# A nanobody against a bacterial TfoX/Sxy family protein

The starting design was a 115-residue nanobody that sat against a largely helical face of a bacterial TfoX/Sxy family protein. All structures and binding effects described here were computed, not measured in a laboratory.

Target sequence: MDTAERYATVVKALRRSRGVTTDAKGGFGTGALKTNDRIFAMLASGDRFVVKLPRSRVDALVDAGEGERYDPRHDGRLMKEWLVVGSRDGARWLALAKEALQFVRG

Starting nanobody: QVQLQESGGGLVQAGGSLRLSCAVSGITVSTSIMYWYRQAPGKQRELVAIIDPDGFIYYADSAKGRFTISRDNTKNTVYLQMDNLKPEDTAVYYCNAFNGKSEYWGQGTQVTVSS

Modelled complex:
């Protein structure tokens, strides 16, 4: 299963959740996942699956080998509240996207 | 104050079983994402299992088919049933919680599996 297909399974699972929307500009299952008009999970450039989490949670997950901090421009400037997920397991992606939803939903 | 207290660890022969418990106070298990992690000597901490408020469950490959995560919301407690234990499962096991704002860790319980 390639990265786009894996991401589409996450979108399919979460689109049924209350208050979750996608940016459908490029078609079904391809846009960023949003709640309250804020992105909580997306595919970024370079086939990177990224999720928005509080800084302490990103730190803990990086320390546990579950990913790395997000560098959106590849210039060494790291985002403190975004995790690039290291796993290639769609079920793990879904679990982390659910964490992000709970964080951003407030 | 939030507290996560693991128990149920110990020494067991290979092929045996243990049930770990994580008693939680100060936050509600049923509205938190609950985790088991483990850390063997000299190794990086690794994820073992997840249960979330919706009842979604995830197992790492090392745990699939042998370990079962569950919770009892009336006791505010999370469990890890570990069956068919192997020496490679020897580690300190940690309970972890994320409630959407903050995360909390227990102090850990030692599991030692002899051959």
């Amino acid at each position: 299963m390639d990265t786009a297909e894996r991401y589409a399974t996450v979108v399919k699972a979460l689109r049924r959740s209350r208050g979750v929307t996608t940016d459908a500009k490029g078609g079904f299952g391809t846009g960023a996942l949003k709640t309250n008009d804020r992105i909580f999970a997306m595919l970024a450039s370079g086939d990177r699956f990224v999720v928005k989490l509080p800084r302490s949670r990103v730190d803990a997950l990086v320390d546990a080998g579950e990913g790395e901090r997000y560098d959106p421009r590849h210039d060494g400037r790291l985002m403190k509240e975004w995790l690039v997920v290291g796993s290639r397991d769609g079920a793990r992606w879904l679990a982390l996207a659910k964490e992000a939803l709970q964080f951003v939903r407030g | 104050q939030v507290q996560l207290q693991e128990s149920g660890g110990g020494l067991v022969q290979a092929g045996g079983s243990l049930r770990l418990s994580c008693a939680v106070s100060g936050i509600t298990v049923s509205t938190s994402i609950m985790y088991w992690y483990r850390q063997a000597p000299g190794k990086q901490r690794e994820l073992v299992a997840i249960i979330d408020p919706d009842g979604f469950i995830y197992y790492a490959d090392s745990a699939k088919g042998r370990f079962t995560i569950s919770r009892d919301n009336t006791k505010n407690t999370v469990y890890l049933q570990m069956d068919n234990l192997k020496p490679e499962d020897t580690a300190v096991y940690y309970c972890n919680a994320f409630n959407g704002k903050s995360e909390y860790w227990g102090q850990g319980t030692q599991v030692t599996v002899s051959s």

Residues are numbered sequentially along each chain, not by an antibody scheme, and swaps always refer to the binder.

The binder's CDR2 loop lay along the target helix carrying Ala91, Ala95 and Lys98. CDR1 met the target's Arg57, Glu99 and Gln102, while CDR3 covered its Pro54 and Arg57, forming a salt bridge to that arginine through binder Glu103. In the framework, Tyr37 and Gln44 hydrogen-bonded to the target's Glu66 and Asp63 backbone, respectively.

## The loops facing the target's Lys98, Glu99 and Gln102

Step 1, Ile33→Asn/Tyr35→Glu, was predicted to be very harmful. In CDR1, Ile33 had rested on the target's Glu99, and Tyr35 had both packed against and hydrogen-bonded to target Arg57 and Glu99. The variant had no reliable placement, perhaps because it traded nonpolar surface for polar groups and put one acid beside another. The starting design remained the running best.

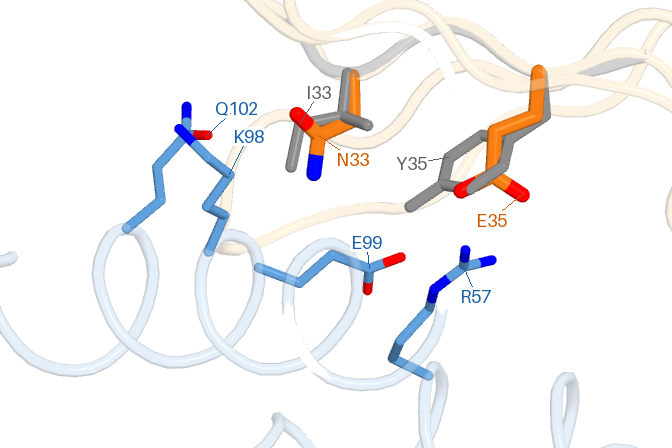
Ile33→Asn/Tyr35→Glu laid onto the earlier pose near target Arg57 and Glu99, with old side chains gray, new ones orange and target residues blue. These views use one predicted model apiece and draw its polar contacts as dashes; the text counts only contacts that most of the models share.

Thr31→Ser/Gly100→Pro, in step 2, was expected to hurt. Thr31 in CDR1 had made a backbone hydrogen bond to the target's Gln102, and Gly100 in CDR3 had grazed target Gln102 and Phe103. Serine can make the same backbone bond, so the contacts do not explain the result, though proline may have constrained the loop. The pose became uncertain and the pair was dropped.

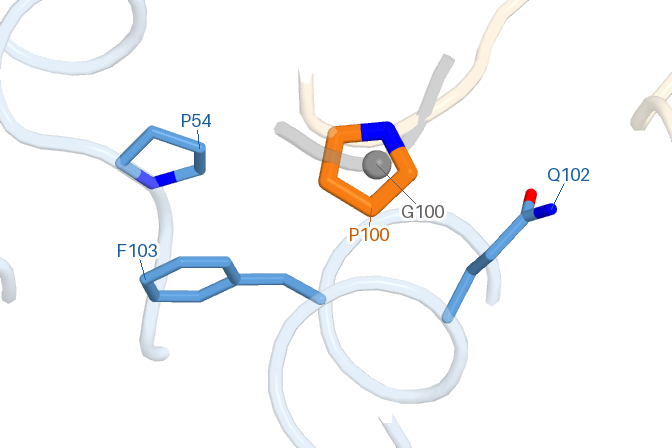
Gly100→Pro beside target Pro54, Gln102 and Phe103.

Step 3 tried Asp54→Gly/Phe56→Val, which was predicted to bind far more weakly and was discarded. In CDR2, Asp54 had formed a salt bridge with the target's Lys98, while Phe56 covered target Ala91, Leu94, Ala95 and Lys98. Glycine has no charge and valine little reach, which may be why no convincing complex emerged.

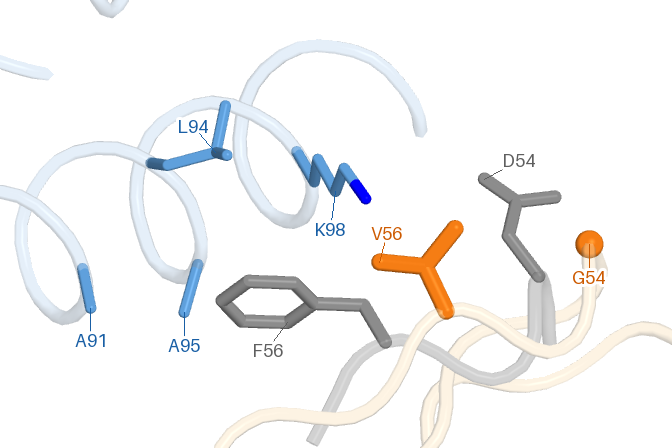
Asp54→Gly/Phe56→Val near target Leu94, Ala95 and Lys98.

In step 4, Asp52→Glu/Phe56→Ser was expected to hurt badly. Asp52, also in CDR2, had been another salt-bridge partner of the target's Lys98. Glutamate kept the charge on a longer arm, but serine offered almost nothing to the nonpolar patch under Phe56. The binder's position was left in doubt, and neither swap was kept.

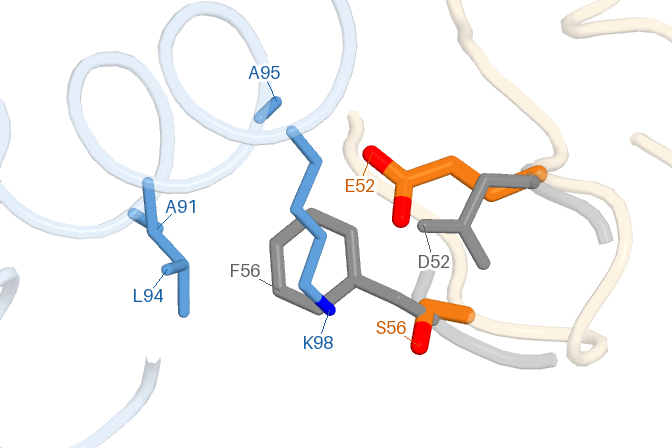
Asp52→Glu/Phe56→Ser beside target Ala91, Ala95 and Lys98.

## Around the target's Pro54 and Arg57

Step 5, Tyr35→Lys/Phe98→Trp, was predicted to be strongly harmful. Phe98 in CDR3 had nestled against the target's Leu53, Pro54, Arg57 and Glu99. Tryptophan may have crowded that space, and lysine at binder position 35 risked repelling the same arginine. With no dependable pose to separate these possibilities, the pair was set aside.

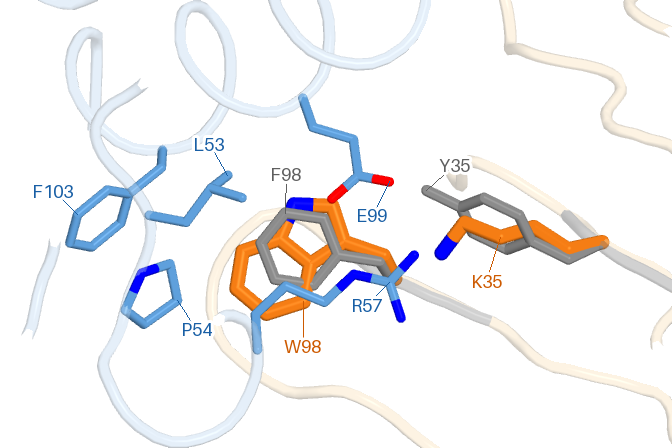
Tyr35→Lys/Phe98→Trp laid onto the earlier pose near target Pro54, Arg57 and Glu99.

Much weaker binding was predicted for step 6, Tyr35→Gln/Gly100→Leu. Glutamine can form hydrogen bonds but lacks the flat ring that Tyr35 had laid against the target's Arg57 and Glu99. Leucine added bulk where the loop had only skimmed the target. Either could have unsettled the pose, and the running best stayed unchanged.

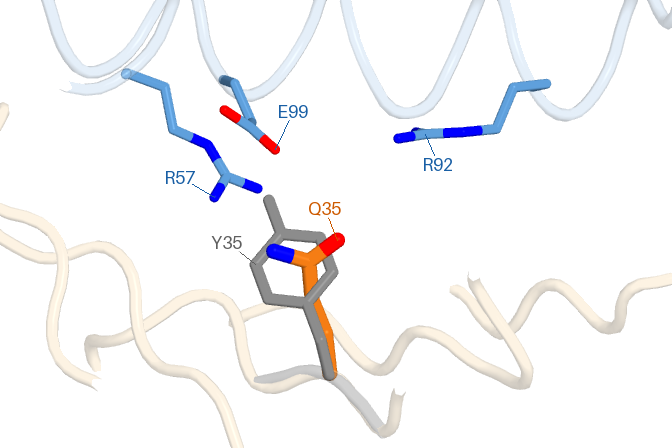
Tyr35→Gln laid onto the earlier pose among target Arg57, Arg92 and Glu99.

Step 7 made two neighboring CDR3 swaps, Gly100→Asp/Lys101→His, and was expected to hurt severely. Lys101 had only brushed the target's Pro54, so such light contacts hardly explain why the variant could not be placed reliably. Glycine permits backbone angles that other residues resist, and the loop may have relied on that. Both original residues stayed.

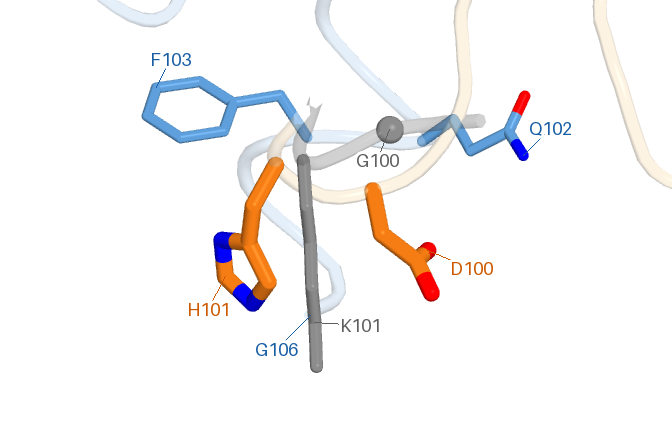
Gly100→Asp/Lys101→His laid onto the earlier pose near target Gln102, Phe103 and Gly106.

## Along the helix carrying the target's Ala91 and Ala95

Phe56→Ser/Tyr58→Gln, step 8, was predicted to bind far more weakly. Tyr58 in CDR2 had hydrogen-bonded to the target's Asp89 and leaned on it and on target Ala91 and Arg92. Alanines leave a shallow surface that broad rings can cover, and losing both rings probably left it exposed. No trustworthy pose formed, and the variant was dropped.

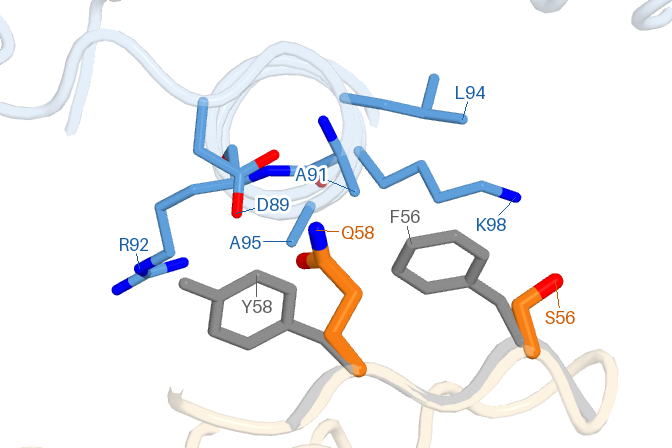
Phe56→Ser/Tyr58→Gln laid onto the earlier pose along target Asp89, Ala91 and Ala95.

Step 9, Asp52→Glu/Phe56→Leu, was predicted to be very harmful and was not kept. Leucine preserved the hydrophobic character that serine had lacked in step 4, yet the pose was again uncertain. The patch around the target's Ala95 may prefer a ring, although the glutamate shared by both variants could also be responsible.

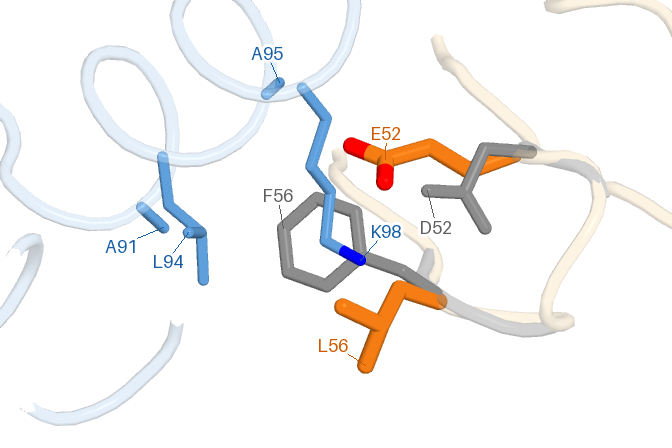
Asp52→Glu/Phe56→Leu laid onto the earlier pose near target Leu94, Ala95 and Lys98.

In step 10, Tyr35→Arg/Tyr58→Leu was expected to hurt considerably. Arginine brought a like charge toward the target's Arg57, and leucine could not replace Tyr58's hydrogen bond to target Asp89. Both may have contributed to the lack of a settled pose, and the tyrosines were retained.

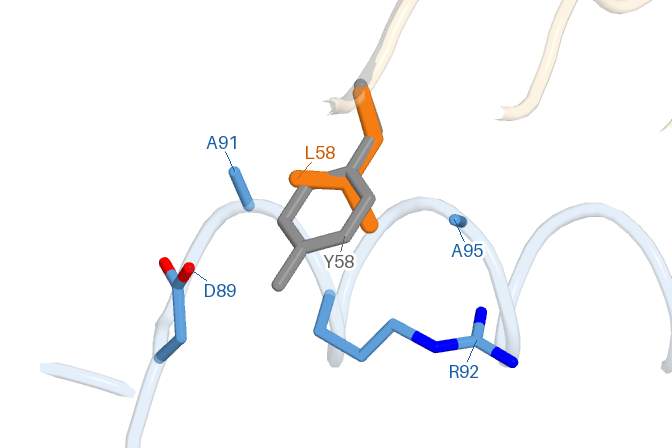
Tyr58→Leu laid onto the earlier pose near target Asp89, Ala91 and Arg92.

Step 11 paired Ile50→Thr/Phe56→Asn, with much weaker binding predicted. Ile50 in CDR2 had lain at the edge of the target's Arg92 and Ala95. Both replacements were smaller and more polar, plausibly a poor match for this stretch of helix. The complex was poorly defined, and the variant went no further.

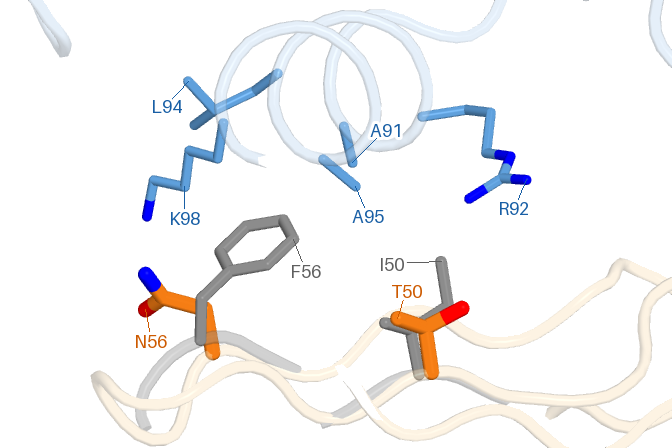
Ile50→Thr/Phe56→Asn beside target Arg92, Ala95 and Lys98.

## The binder's face opposite the target's Ala95 and Glu99

Ile50→Glu/Phe98→Glu, in step 12, was predicted to be highly harmful and was discarded. Each acid had a target arginine nearby, Arg92 or Arg57, but no credible pose resulted. Covering a charge costs it its contact with water, and glutamate at binder position 98 would also have faced the target's Glu99.

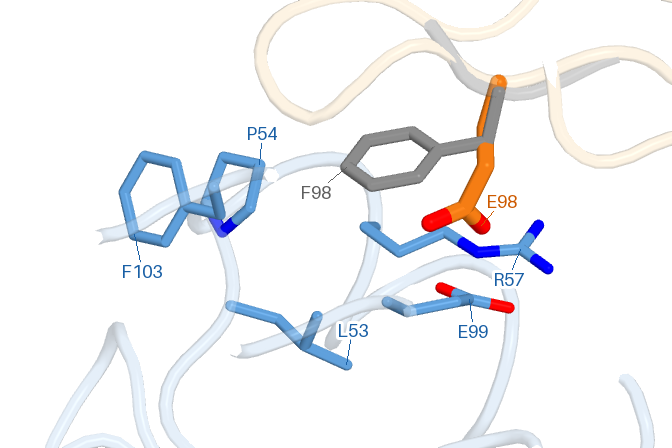
Phe98→Glu laid onto the earlier pose among target Pro54, Arg57 and Glu99.

Step 13, Tyr35→Phe/Ile50→Thr, was expected to hurt greatly. Phenylalanine kept the ring but lacked the hydroxyl for bonding to the target's Arg57 and Glu99, and the placement became unreliable. This suggests the hydroxyl mattered, although the threonine, also present in step 11, cannot be ruled out. Neither swap was adopted.

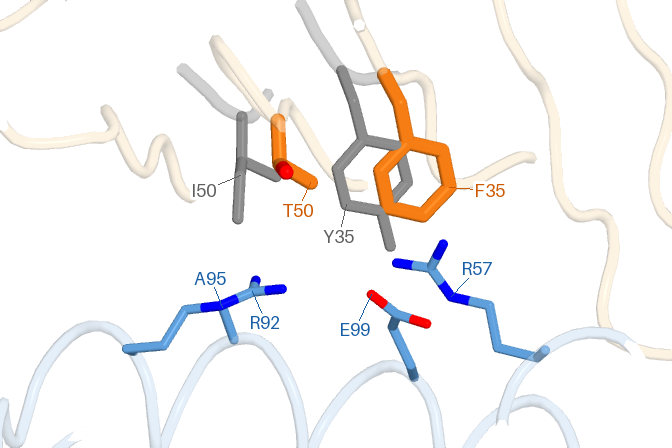
Tyr35→Phe/Ile50→Thr near target Arg57, Ala95 and Glu99.

## CDR3 and CDR2 across the site

For step 14, Phe98→Asn/Lys101→Asp, the prediction was far weaker binding. Asparagine probably could not cover the target's Leu53 and Pro54 as Phe98 had, and aspartate reversed a charge at the rim. The variant found no clear pose and was dropped.

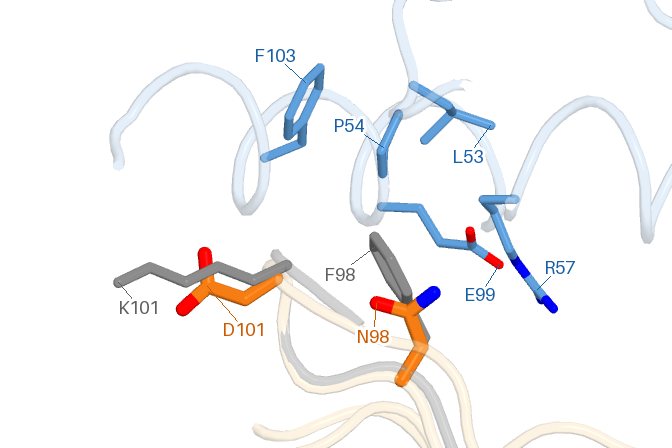
Phe98→Asn/Lys101→Asp laid onto the earlier pose near target Leu53, Pro54 and Arg57.

Step 15, Tyr58→Ser/Asn96→Ser, was predicted to be very harmful. Tyr58 had reached the target's Asp89, and Asn96 in CDR3 had hydrogen-bonded to target Arg57. Serine may have been too short for either role, and the pose was doubtful. The starting design was still the running best.

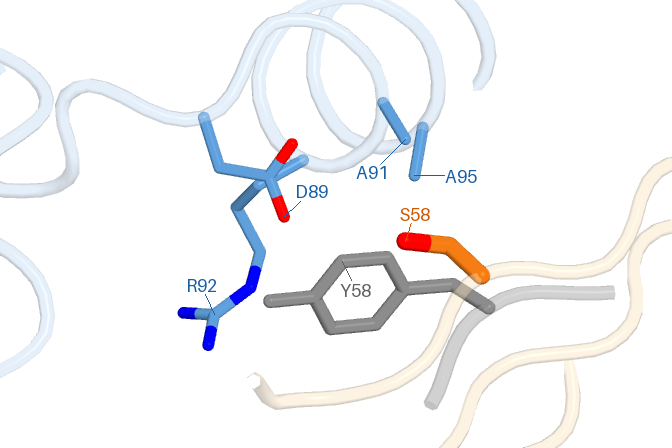
Tyr58→Ser beside target Asp89, Ala91 and Arg92.

In step 16, Asp52→Phe/Ser102→Gly was predicted to bind far more tightly and became the running best. Binder position 52 gave up its salt bridge with the target's Lys98 and instead packed on target Ala95, Lys98 and Glu99. Lysine and glutamate have nonpolar stems, so a ring can lie across them while their charged tips stay in water. Binder position 102, in CDR3, had no lasting contact before or after, though the glycine may have contributed through loop shape.

Other contacts shifted too. Binder Ile33 gained packing on target Gln102, and binder Tyr37 moved its hydrogen bond from target Glu66 to Arg57. Binder Tyr58 took over from Phe56 on target Ala95, and binder Leu47 left target Arg92.

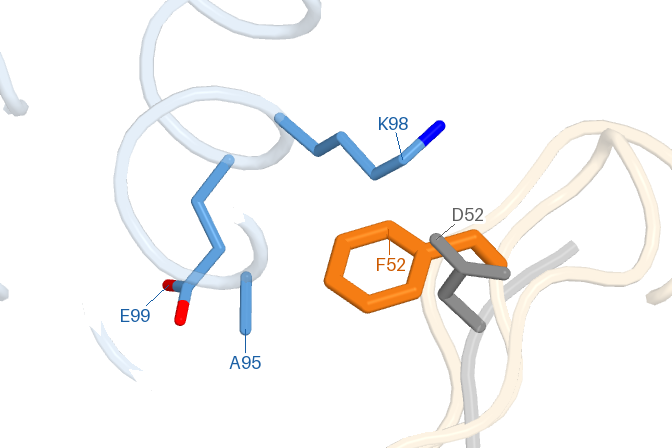
Asp52→Phe against target Ala95, Lys98 and Glu99.

Step 17 added Ser32→Ala/Glu103→Phe to that design, was expected to help greatly, and was kept. Binder position 32, in CDR1, only grazed the target's Gln102 with either side chain. Binder Glu103, originally in a salt bridge, had by now only faint contact with target Ser56 and Arg57. The new phenylalanine packed on target Pro54 and Arg57, both side chains that stack well with rings. That is a plausible source of the gain, though the swaps were not tested separately.

Meanwhile, binder Phe56 regained target Ala95, and binder Tyr35 stopped packing on target Arg57. A close approach of like charges, binder Asp61 and target Asp89, also disappeared.

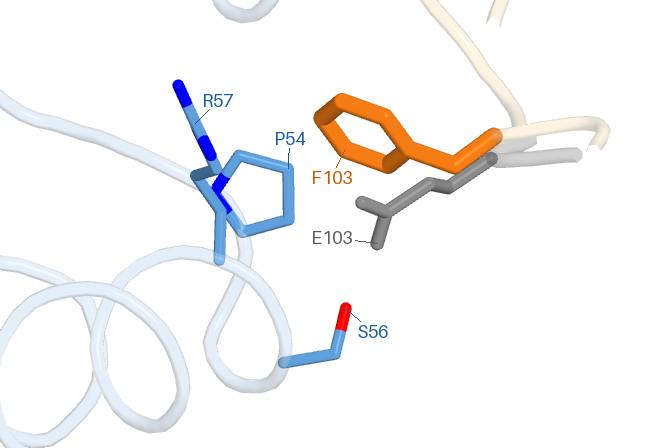
Glu103→Phe beside target Pro54, Ser56 and Arg57.

## The whole interface

The best design overall carried Ser32→Ala/Asp52→Phe/Ser102→Gly/Glu103→Phe. It was predicted to bind far more tightly than the start, with a confidently modelled interface.

Final nanobody: QVQLQESGGGLVQAGGSLRLSCAVSGITVSTAIMYWYRQAPGKQRELVAIIFPDGFIYYADSAKGRFTISRDNTKNTVYLQMDNLKPEDTAVYYCNAFNGKGFYWGQGTQVTVSS

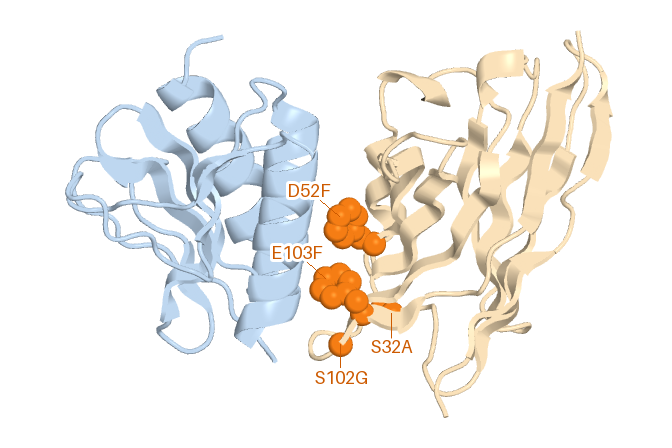
The final complex, with the target pale blue, the binder pale orange and side chains that differ from the start shown as orange spheres.

The predictions favor aromatic cover on two target patches. Binder Phe52, Phe56 and Tyr58 lined the helix from the target's Ala91 to Lys98, while binder Phe98 and Phe103 met at the target's Pro54, with the latter also on target Arg57. Binder Ile33 added nonpolar packing on target Glu99 and Gln102.

They also favor keeping the polar anchors: binder Tyr35 to target Glu99, Tyr37 to target Arg57, Asp54 to target Lys98, the Thr31 backbone to target Gln102, and Gln44 to the target's Asp63 backbone.

The predictions argue against smaller or more polar side chains at binder positions 50, 56, 58 and 98, and against replacing Tyr35 or Gly100, although every swap came paired with another. A charged target residue did not always call for an opposite charge: beside the target's Lys98 and Arg57, the favored designs carried rings where the start had acids.